Editing a minibinder against bacterial aspartate kinase

The target, a bacterial aspartate kinase or possibly one domain of it: MLTLTILPEVLAICRLSTDEVVPAWTMLGEFVSITHTRDELSIVCATENVPPDVQADRGWRGLKVEGPLDLGLTGILASLANPLAAAQINLFAVATFDTDYLLVKEYNLARACETLRQAGHVVHQD

The starting binder, 66 residues long: GRRTLKAELSNGRVLTLEVDDDGNIVRIEAGLEDDEVVTVVRMSRKLTVALRNKNGIIAPATVEEQ

Folding the sequences together gives this model.
């Protein structure tokens, strides 16, 4: 059993040029995820602040996995991802050491929450 | 004004974050190898950092705000 909290913001997954500079508009919302590789800068942030010219996949909602987590990422992610996959709900996962976040499309949010609850998880509104 | 924060990873690697006066991340200097990925998440004024490669998480970090 895991506890998840629905984040209030509608999020976008932005693909940017590889650069060490983080655009200021990404930081205007409450949730920001910055993933940096040598080839890519991928930023998840509040959709409302994303400029129209930025290449982004918009319309996501976040589910925070409440911690602390005591096991490896794969086992925890699988216990969430497997029920969602069985319900044919696409997800995007953001993982750090302390906390996992799942993103689902906003139009799937209610169904995703019900699916997770039926799998034995607790889902809270922000 | 800008400040430099250092995220010391458990393996001794140091990531450098540049933040502004409001605590917003402006720049990340990581010195990544080809197979390395840094993820920084800000939520509710808390920063969480992970460095990983193809074999999994190399080092978590605690980021101390100055």
């Amino acid at each position: 059993m895991l506890t998840l909290t629905i984040l209030p913001e509608v999020l976008a997954i932005c693909r940017l040029s590889t650069d060490e500079v983080v655009p200021a508009w990404t930081m205007l919302g409450e949730f920001v995820s910055i993933t940096h590789t040598r080839d890519e800068l991928s930023i998840v942030c509040a959709t409302e602040n994303v400029p129209p010219d930025v290449q982004a996949d918009r319309g996501w909602r976040g589910l925070k996995v409440e911690g602390p987590l005591d096991l490896g990422l794969t086992g925890i992610l699988a216990s969430l991802a497997n029920p969602l996959a069985a319900a044919q709900i696409n997800l995007f996962a953001v993982a750090t050491f302390d906390t996992d976040y799942l993103l689902v499309k906003e139009y799937n949010l209610a169904r995703a929450c019900e699916t997770l609850r039926q799998a034995g998880h607790v889902v809270h509104q922000d | 004004g800008r400040r430099t924060l250092k995220a010391e990873l458990s393996n001794g690697r140091v990531l450098t974050l540049e933040v502004d006066d409001d605590g917003n991340i402006v720049r990340i200097e990581a010195g990544l190898e080809d197979d390395e990925v840094v993820t920084v998440v800000r939520m509710s004024r808390k920063l969480t950092v992970a460095l990983r490669n193809k074999n999994g998480i190399i080092a978590p970090a605690t980021v101390e705000e100055q």

The site centres on target strand F31–H36, which pairs with the binder's fourth strand. The binder's third strand runs along target loop E20–V22, near the helical target M27, while its fifth and sixth strands meet the loop around target F97. Below, target residues are always marked as such, and all others belong to the binder.

Each variant is built on and compared with the template, the best design so far. All structures and outcomes here come from computation, and none has been measured in a laboratory.

1. What do E29→R and A50→T do? On the third strand, E29 sits near the like-charged target E20; on the fifth, A50 grazes target T96 and F97. Prediction: The pair outperforms the start in silico and becomes the template. R29 forms a salt bridge with target E20, K46 gains one with target D98, and T50 makes only light contact. Turning repulsion into attraction probably helps, though neither edit is tested alone.

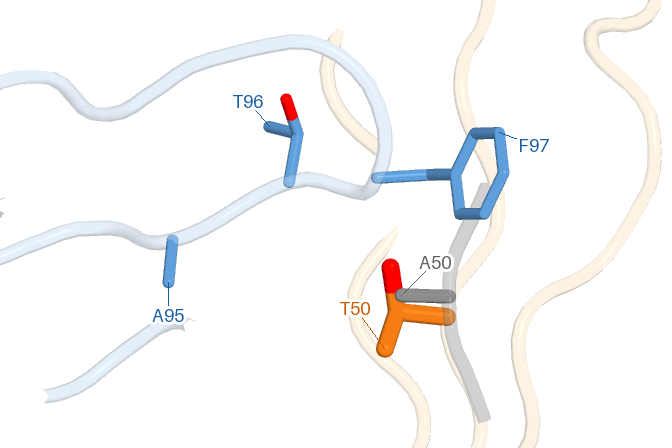
A50→T beside target A95, T96 and F97, with the old side chain gray, the new one orange and target residues blue. Dashes in these pictures mark polar contacts in a single prediction; the discussion ignores those that don't recur across predictions.

2. How about V38→S, V41→E, M43→R and P60→A? On the fourth strand, V38 pairs with target H36, V41 rests against target F31, S33 and T96, and M43 against target E30 and F31. Sixth-strand P60 brushes target F97. Prediction: The set is predicted to be severely damaging. No reliable complex emerges, perhaps because charges replace the hydrophobic cover on target F31.

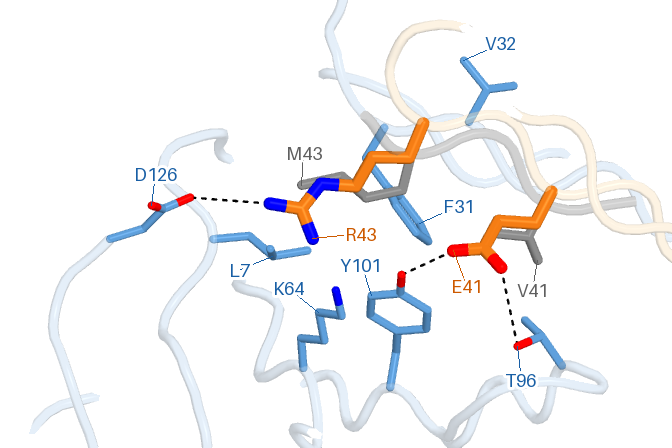
V41→E and M43→R, with target residues including F31, T96 and Y101.

3. What about V38→R with P60→A? V38 shares a backbone hydrogen bond with target H36, and P60 skims target F97. Prediction: This variant underperforms badly in silico. The binder cannot be placed with confidence, leaving no contacts to explain why.

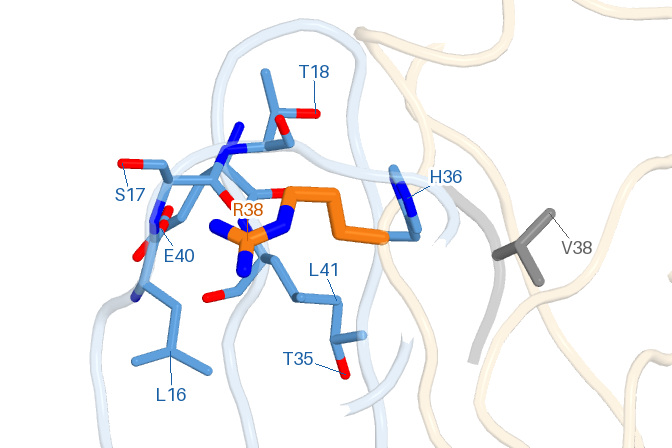
V38→R laid onto the template's pose, near target T18, T35, H36 and E40.

4. Do K46→R and N53→D matter? Fifth-strand K46 forms a salt bridge with target D98, while loop residue N53 has no lasting partner. Prediction: The edits are predicted to be tolerated, with essentially no change, and the template stays. R46 keeps the positive charge but only grazes target D98, and D53 remains unengaged.

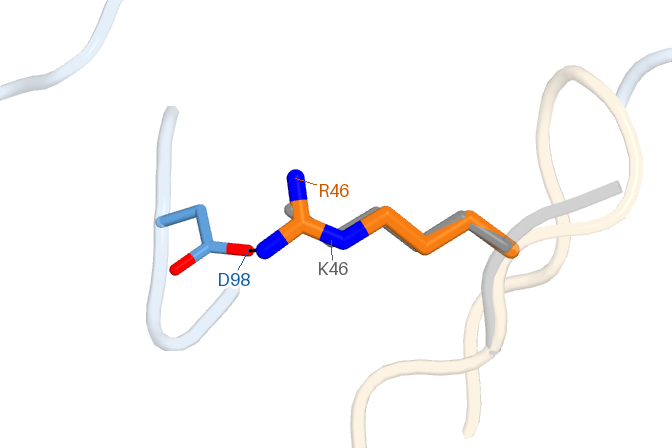
K46→R beside target D98.

5. What follows from V38→R, K46→R, L47→I and E64→Y? V38 pairs with target H36 and K46 with target D98; strand residues L47 and E64 make no stable target contact. Prediction: The combination is predicted to be advantageous, and all four edits carry forward. R38 keeps the backbone bond and adds packing and another hydrogen bond to target H36, which I28 now also meets. R46 holds the salt bridge, while I47 and Y64 stay off the interface. Arginine's reach at 38 plausibly helps, but variant 3 suggests that its value depends on the accompanying edits.

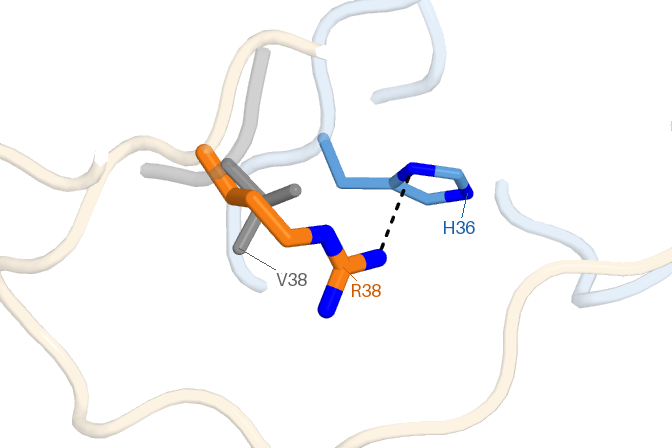
V38→R beside target H36.

6. How do the rings of R27→Y and R38→H fare? Third-strand R27 has a salt bridge to target E20, and R38 grips target H36. Prediction: The variant underperforms the template in silico. Y27 hydrogen-bonds to target E20 and leans on target V21, but the salt bridge is gone, and H38 lacks arginine's extra hydrogen bond. These losses may outweigh new packing elsewhere on target I34 and L7.

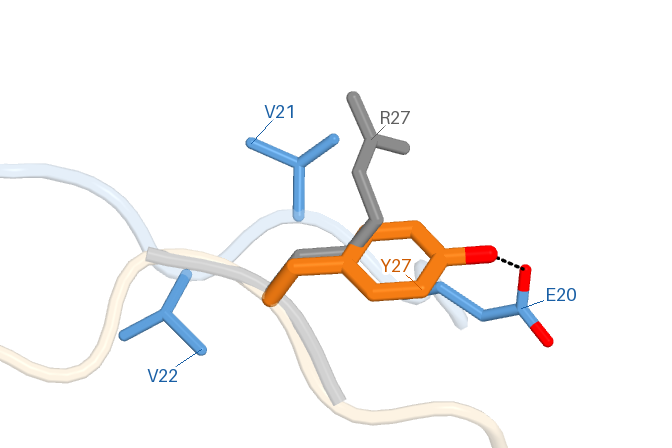
R27→Y with target E20, V21 and V22.

7. What happens with V40→M and R46→K? Fourth-strand V40 pairs backbones with target I34, and R46 pairs charges with target D98. Prediction: Together they are predicted to be damaging. Both interactions survive, so the contacts offer no explanation. Since exchanging lysine and arginine seems to matter little in variant 4, suspicion falls on losing valine, whose branched shape suits strands.

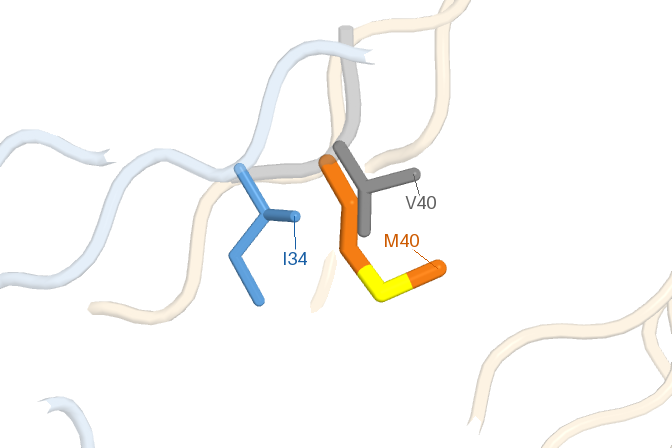
V40→M beside target I34.

8. Where do N53→D and P60→A lead? N53 has no steady partner, while P60 now rests on target F97. Prediction: This pair outperforms in silico and joins the template. A60 still meets the aromatic ring, D53 stays free, and T50 settles against target T96. Replacing proline may relax the sixth strand, although both edits have appeared before without a gain, so context seems to count.

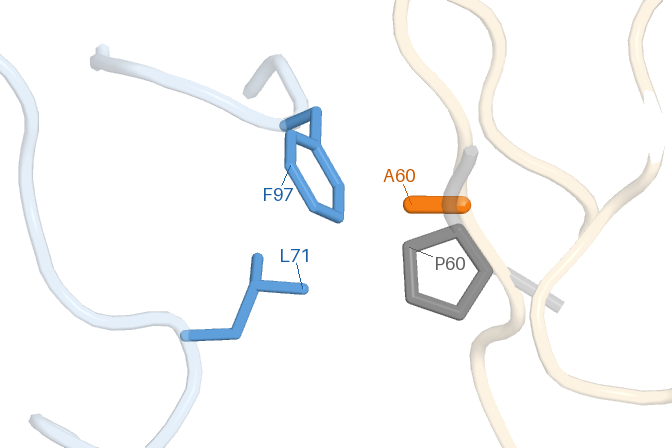
P60→A with target L71 and F97.

9. What comes of N24→Y and R38→H? Loop residue N24 lies against target M27, and R38 bonds to target H36. Prediction: The change is predicted to be damaging. Y24 extends its packing to target L28, but H38 again gives up a hydrogen bond. The echo of variant 6 points toward histidine as the cost, without isolating it.

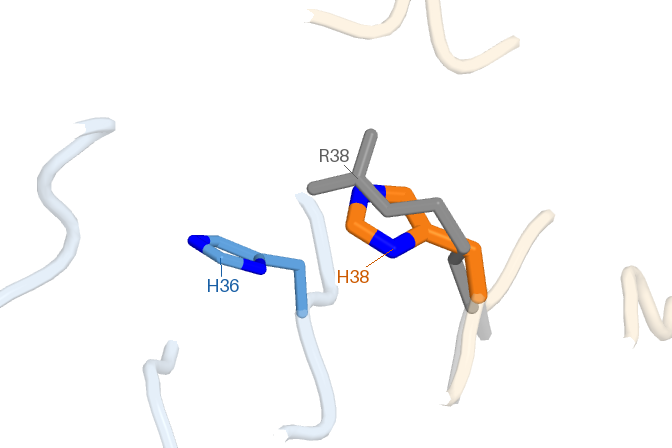
R38→H beside target H36.

10. How does the binder respond to L32→N and T39→W? From its loop, L32 covers target H36 and T37; fourth-strand T39 hydrogen-bonds to target T35. Prediction: It underperforms by a wide margin in silico, with no dependable pose. Tryptophan may crowd the paired strands, and asparagine removes a hydrophobic contact surface.

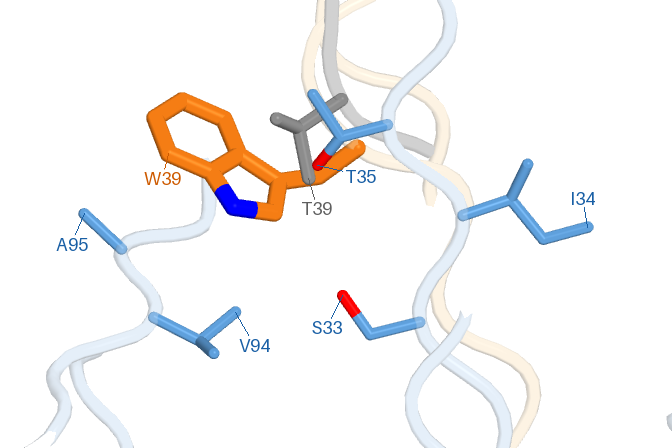
T39→W among target S33, I34, T35, V94 and A95.

11. What if L32→H, S44→H, A60→V and T62→K come together? L32 sits on target H36 and T37, and A60 on target F97. Loop residue S44 brushes target E30, and sixth-strand T62 skims target F97 and D98. Prediction: They are predicted to be strongly damaging. K62 gains a salt bridge to target D98, but positions 28, 32 and 38 stop packing against target H36, and T50 loosens from target T96. The new charge pair apparently cannot repay that loss.

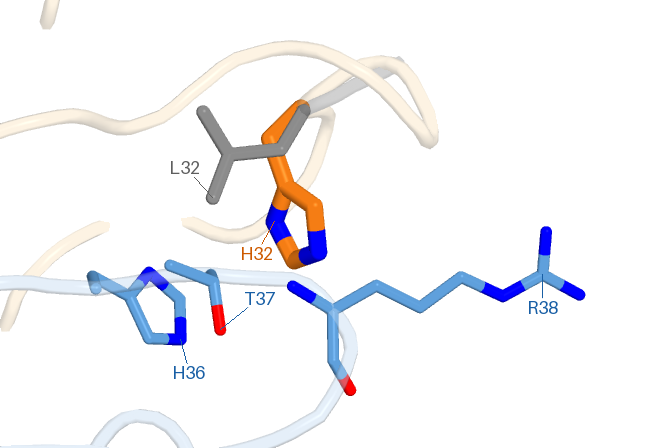
L32→H with target H36, T37 and R38.

12. What is the effect of N24→I, R29→N, V40→W and T48→L? N24 contacts target M27, R29 by now only grazes target E20, V40 pairs with target I34, and fifth-strand T48 lightly meets target T96–D98. Prediction: The variant underperforms heavily in silico. Its placement is uncertain; a bulky tryptophan in the central strand is one possible cause.

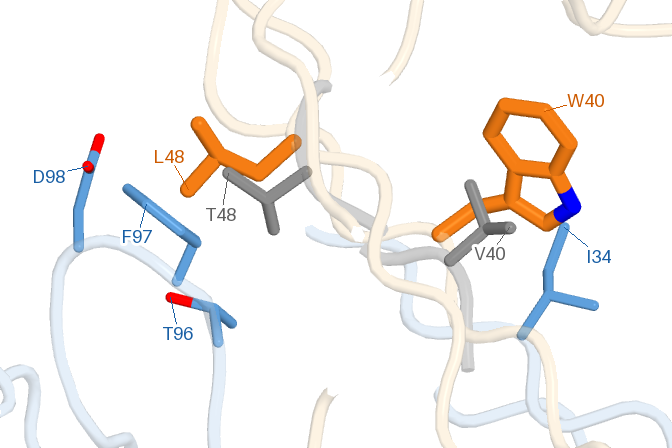
V40→W and T48→L with target I34, T96, F97 and D98.

13. And V26→L, E36→N, V40→I and A61→R? V26 and V40 make backbone bonds to target V22 and I34, respectively. Loop residue E36 skims target H36 and T37, and sixth-strand A61 skims target F97. Prediction: This set is predicted to be very damaging. The backbone bonds persist and R61 reaches target L71 and F97, but D34 loses its salt bridge to target R38, and T50 and A60 lose their packing. The long arginine may displace its neighbours from the target loop.

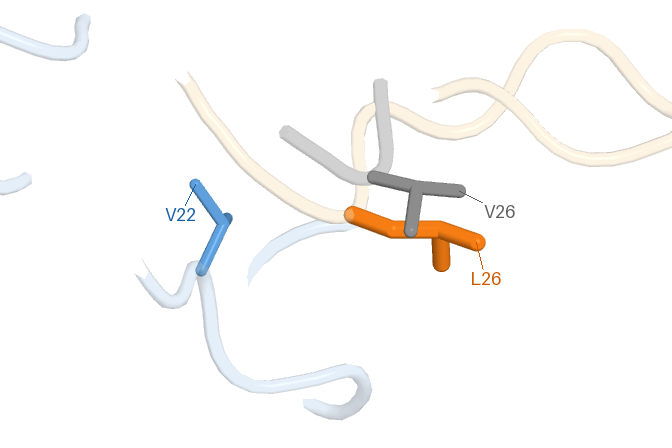
V26→L beside target V22.

14. What do I28→Y, R29→P, V41→K and R42→K bring? I28 bonds to the backbone of target E20 and nestles among target V22, I34 and H36, while R29 brushes target E20. V41 covers target F31, S33 and T96, and R42 bonds to the backbone at target M27, G29 and V32. Prediction: In silico, the variant underperforms drastically and finds no convincing pose. Proline could disrupt the third strand, and lysine at 41 could bury a charge.

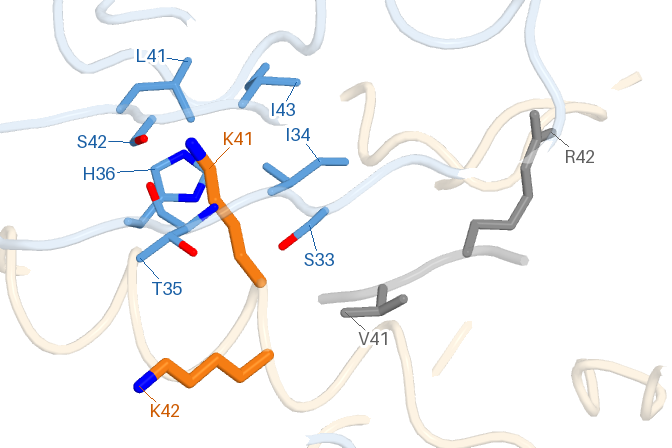
R42→K and V41→K laid onto the template's pose, near target S33, I34, T35 and H36.

15. How do R29→A, L32→V, S44→M and A60→V play out? R29 and S44 lightly touch target E20 and E30, respectively; L32 lies on target H36 and T37, and A60 on target F97. Prediction: They are predicted to be highly damaging. Both valines keep their partners and M44 gains a backbone bond to target E30, yet I28 loses its packing on target H36, as does T50 on target T96. Variant 11 shares these losses and also alters 32, 44 and 60, suggesting that shape matters somewhere among them.

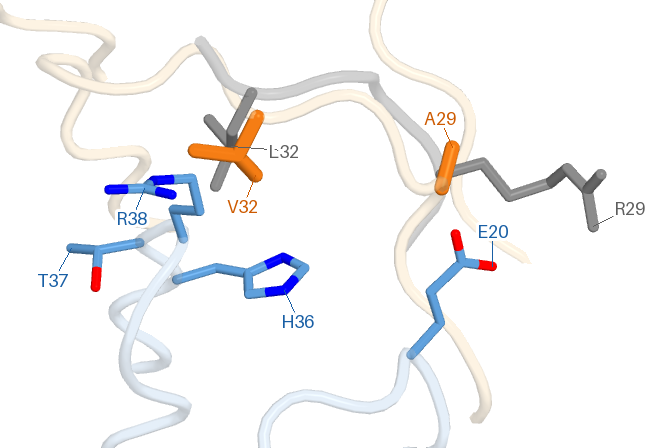
L32→V and R29→A with target E20, H36, T37 and R38.

16. What of the loop edits E33→P, D34→S and E36→W, plus A60→L? E33 grazes target R38, with which D34 forms a salt bridge. E36 brushes target H36 and T37, and A60 meets target F97. Prediction: The result underperforms sharply in silico. The salt bridge disappears, W36 adds no firm contact, and although L60 still meets target F97, T50 slips from target T96. Stripping three acidic residues from beside a target arginine probably contributes.

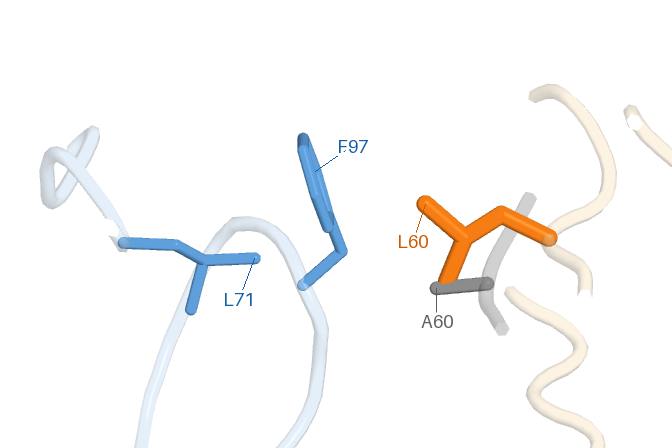
A60→L with target L71 and F97.

17. What results from E36→H, T39→Y, V41→H and R42→L? E36 skims target H36 and T37, T39 bonds to target T35, V41 sits against target F31, S33 and T96, and R42 bonds to target M27, G29 and V32. Prediction: The group is predicted to be severely damaging, and no trustworthy complex forms. Leucine's side chain cannot donate arginine's hydrogen bonds, and rings at 39 and 41 may not fit.

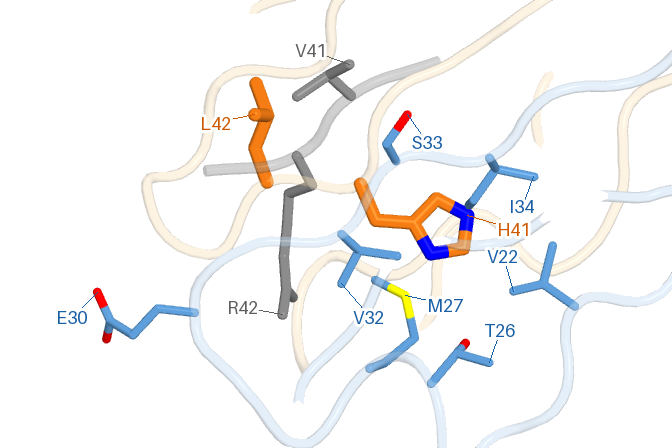
V41→H and R42→L laid onto the template's pose, near target M27, E30, V32 and S33.

18. What happens with N11→D, L15→V, G31→E and E65→N? L15 is on the second strand and the others are in loops, none in steady contact with the target. Prediction: The edits are predicted to be advantageous and enter the template. The new residues stay off the interface too, but D34 now also packs against target R38, and T50 trades packing on target T96 for a hydrogen bond to the backbone of target F97. The effect appears indirect, and the contacts do not reveal its source.

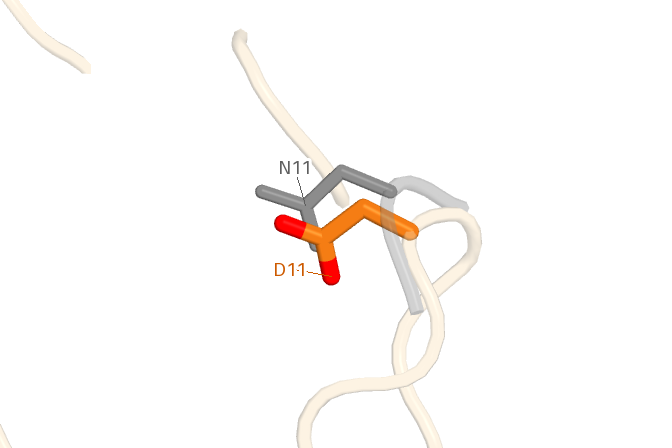
N11→D, with no target residue close enough to draw.

19. How do I28→P, E36→S, T39→E and A60→P fare? I28 bonds to the backbone of target E20 and touches target V22 and I34. E36 grazes target H36 and T37, T39 bonds to target T35, and A60 rests on target F97. Prediction: The variant underperforms greatly in silico, with no reliable placement. Proline lacks a backbone amide hydrogen, so P28 may break the pairing with the target loop, though the other edits could share the blame.

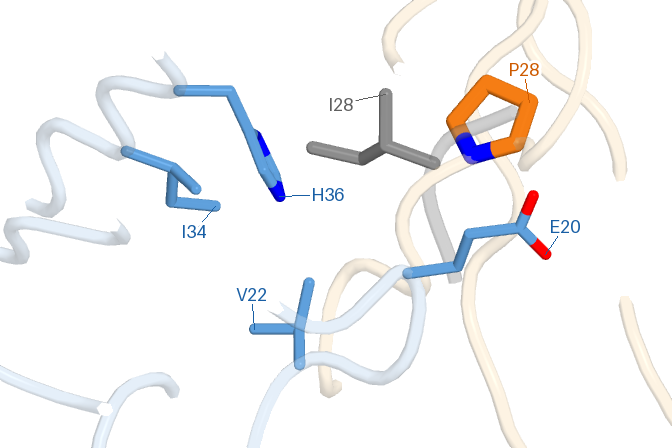
I28→P laid onto the template's pose, with target E20, V22, I34 and H36.

The best design is variant 18, which also carries the edits of variants 1, 5 and 8. It far outperforms the start in silico, with a confidently predicted interface.

Its sequence: GRRTLKAELSDGRVVTLEVDDDGNIVRIRAELEDDEVRTVVRMSRRITVTLRDKNGIIAAATVYNQ

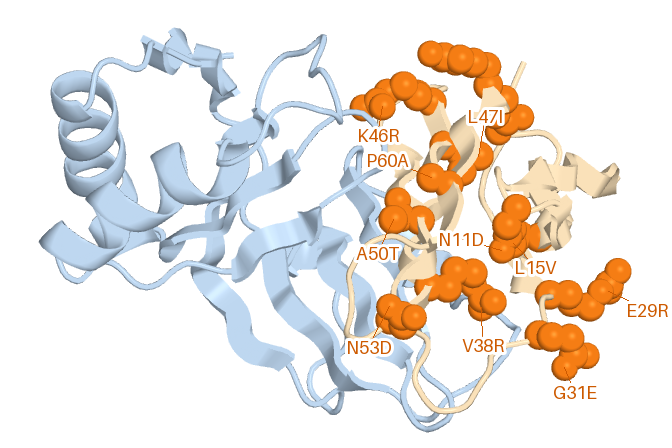
The final complex, with the target pale blue, the binder pale orange and side chains that differ from the start as orange spheres.

The predictions favor a binder that pairs backbones with this target in two places: V26 and I28 along target E20–V22, and R38, V40 and R42 along target V32–H36. On the central strand, they prefer arginine at 38 for target H36, a small polar threonine at 39 for target T35, compact valines at 40 and 41, and arginine at 42 to reach the target backbone. Hydrophobic I28, L32 and M43 supply the surrounding packing.

At the edges, they favor complementary charges: R27 for target E20, with no acid at 29, D34 for target R38, and a basic residue at 46 for target D98. Small T50 and A60 suit the loop around target F97.

Because every variant combines edits, the things to avoid remain inferences: proline at 28 or 29, bulk at 39 or 40, charge at 41, histidine at 38, larger side chains at 60 or 61, and loss of the acidic loop around D34. In these models, a new contact at the rim seldom makes up for disturbing those already in place.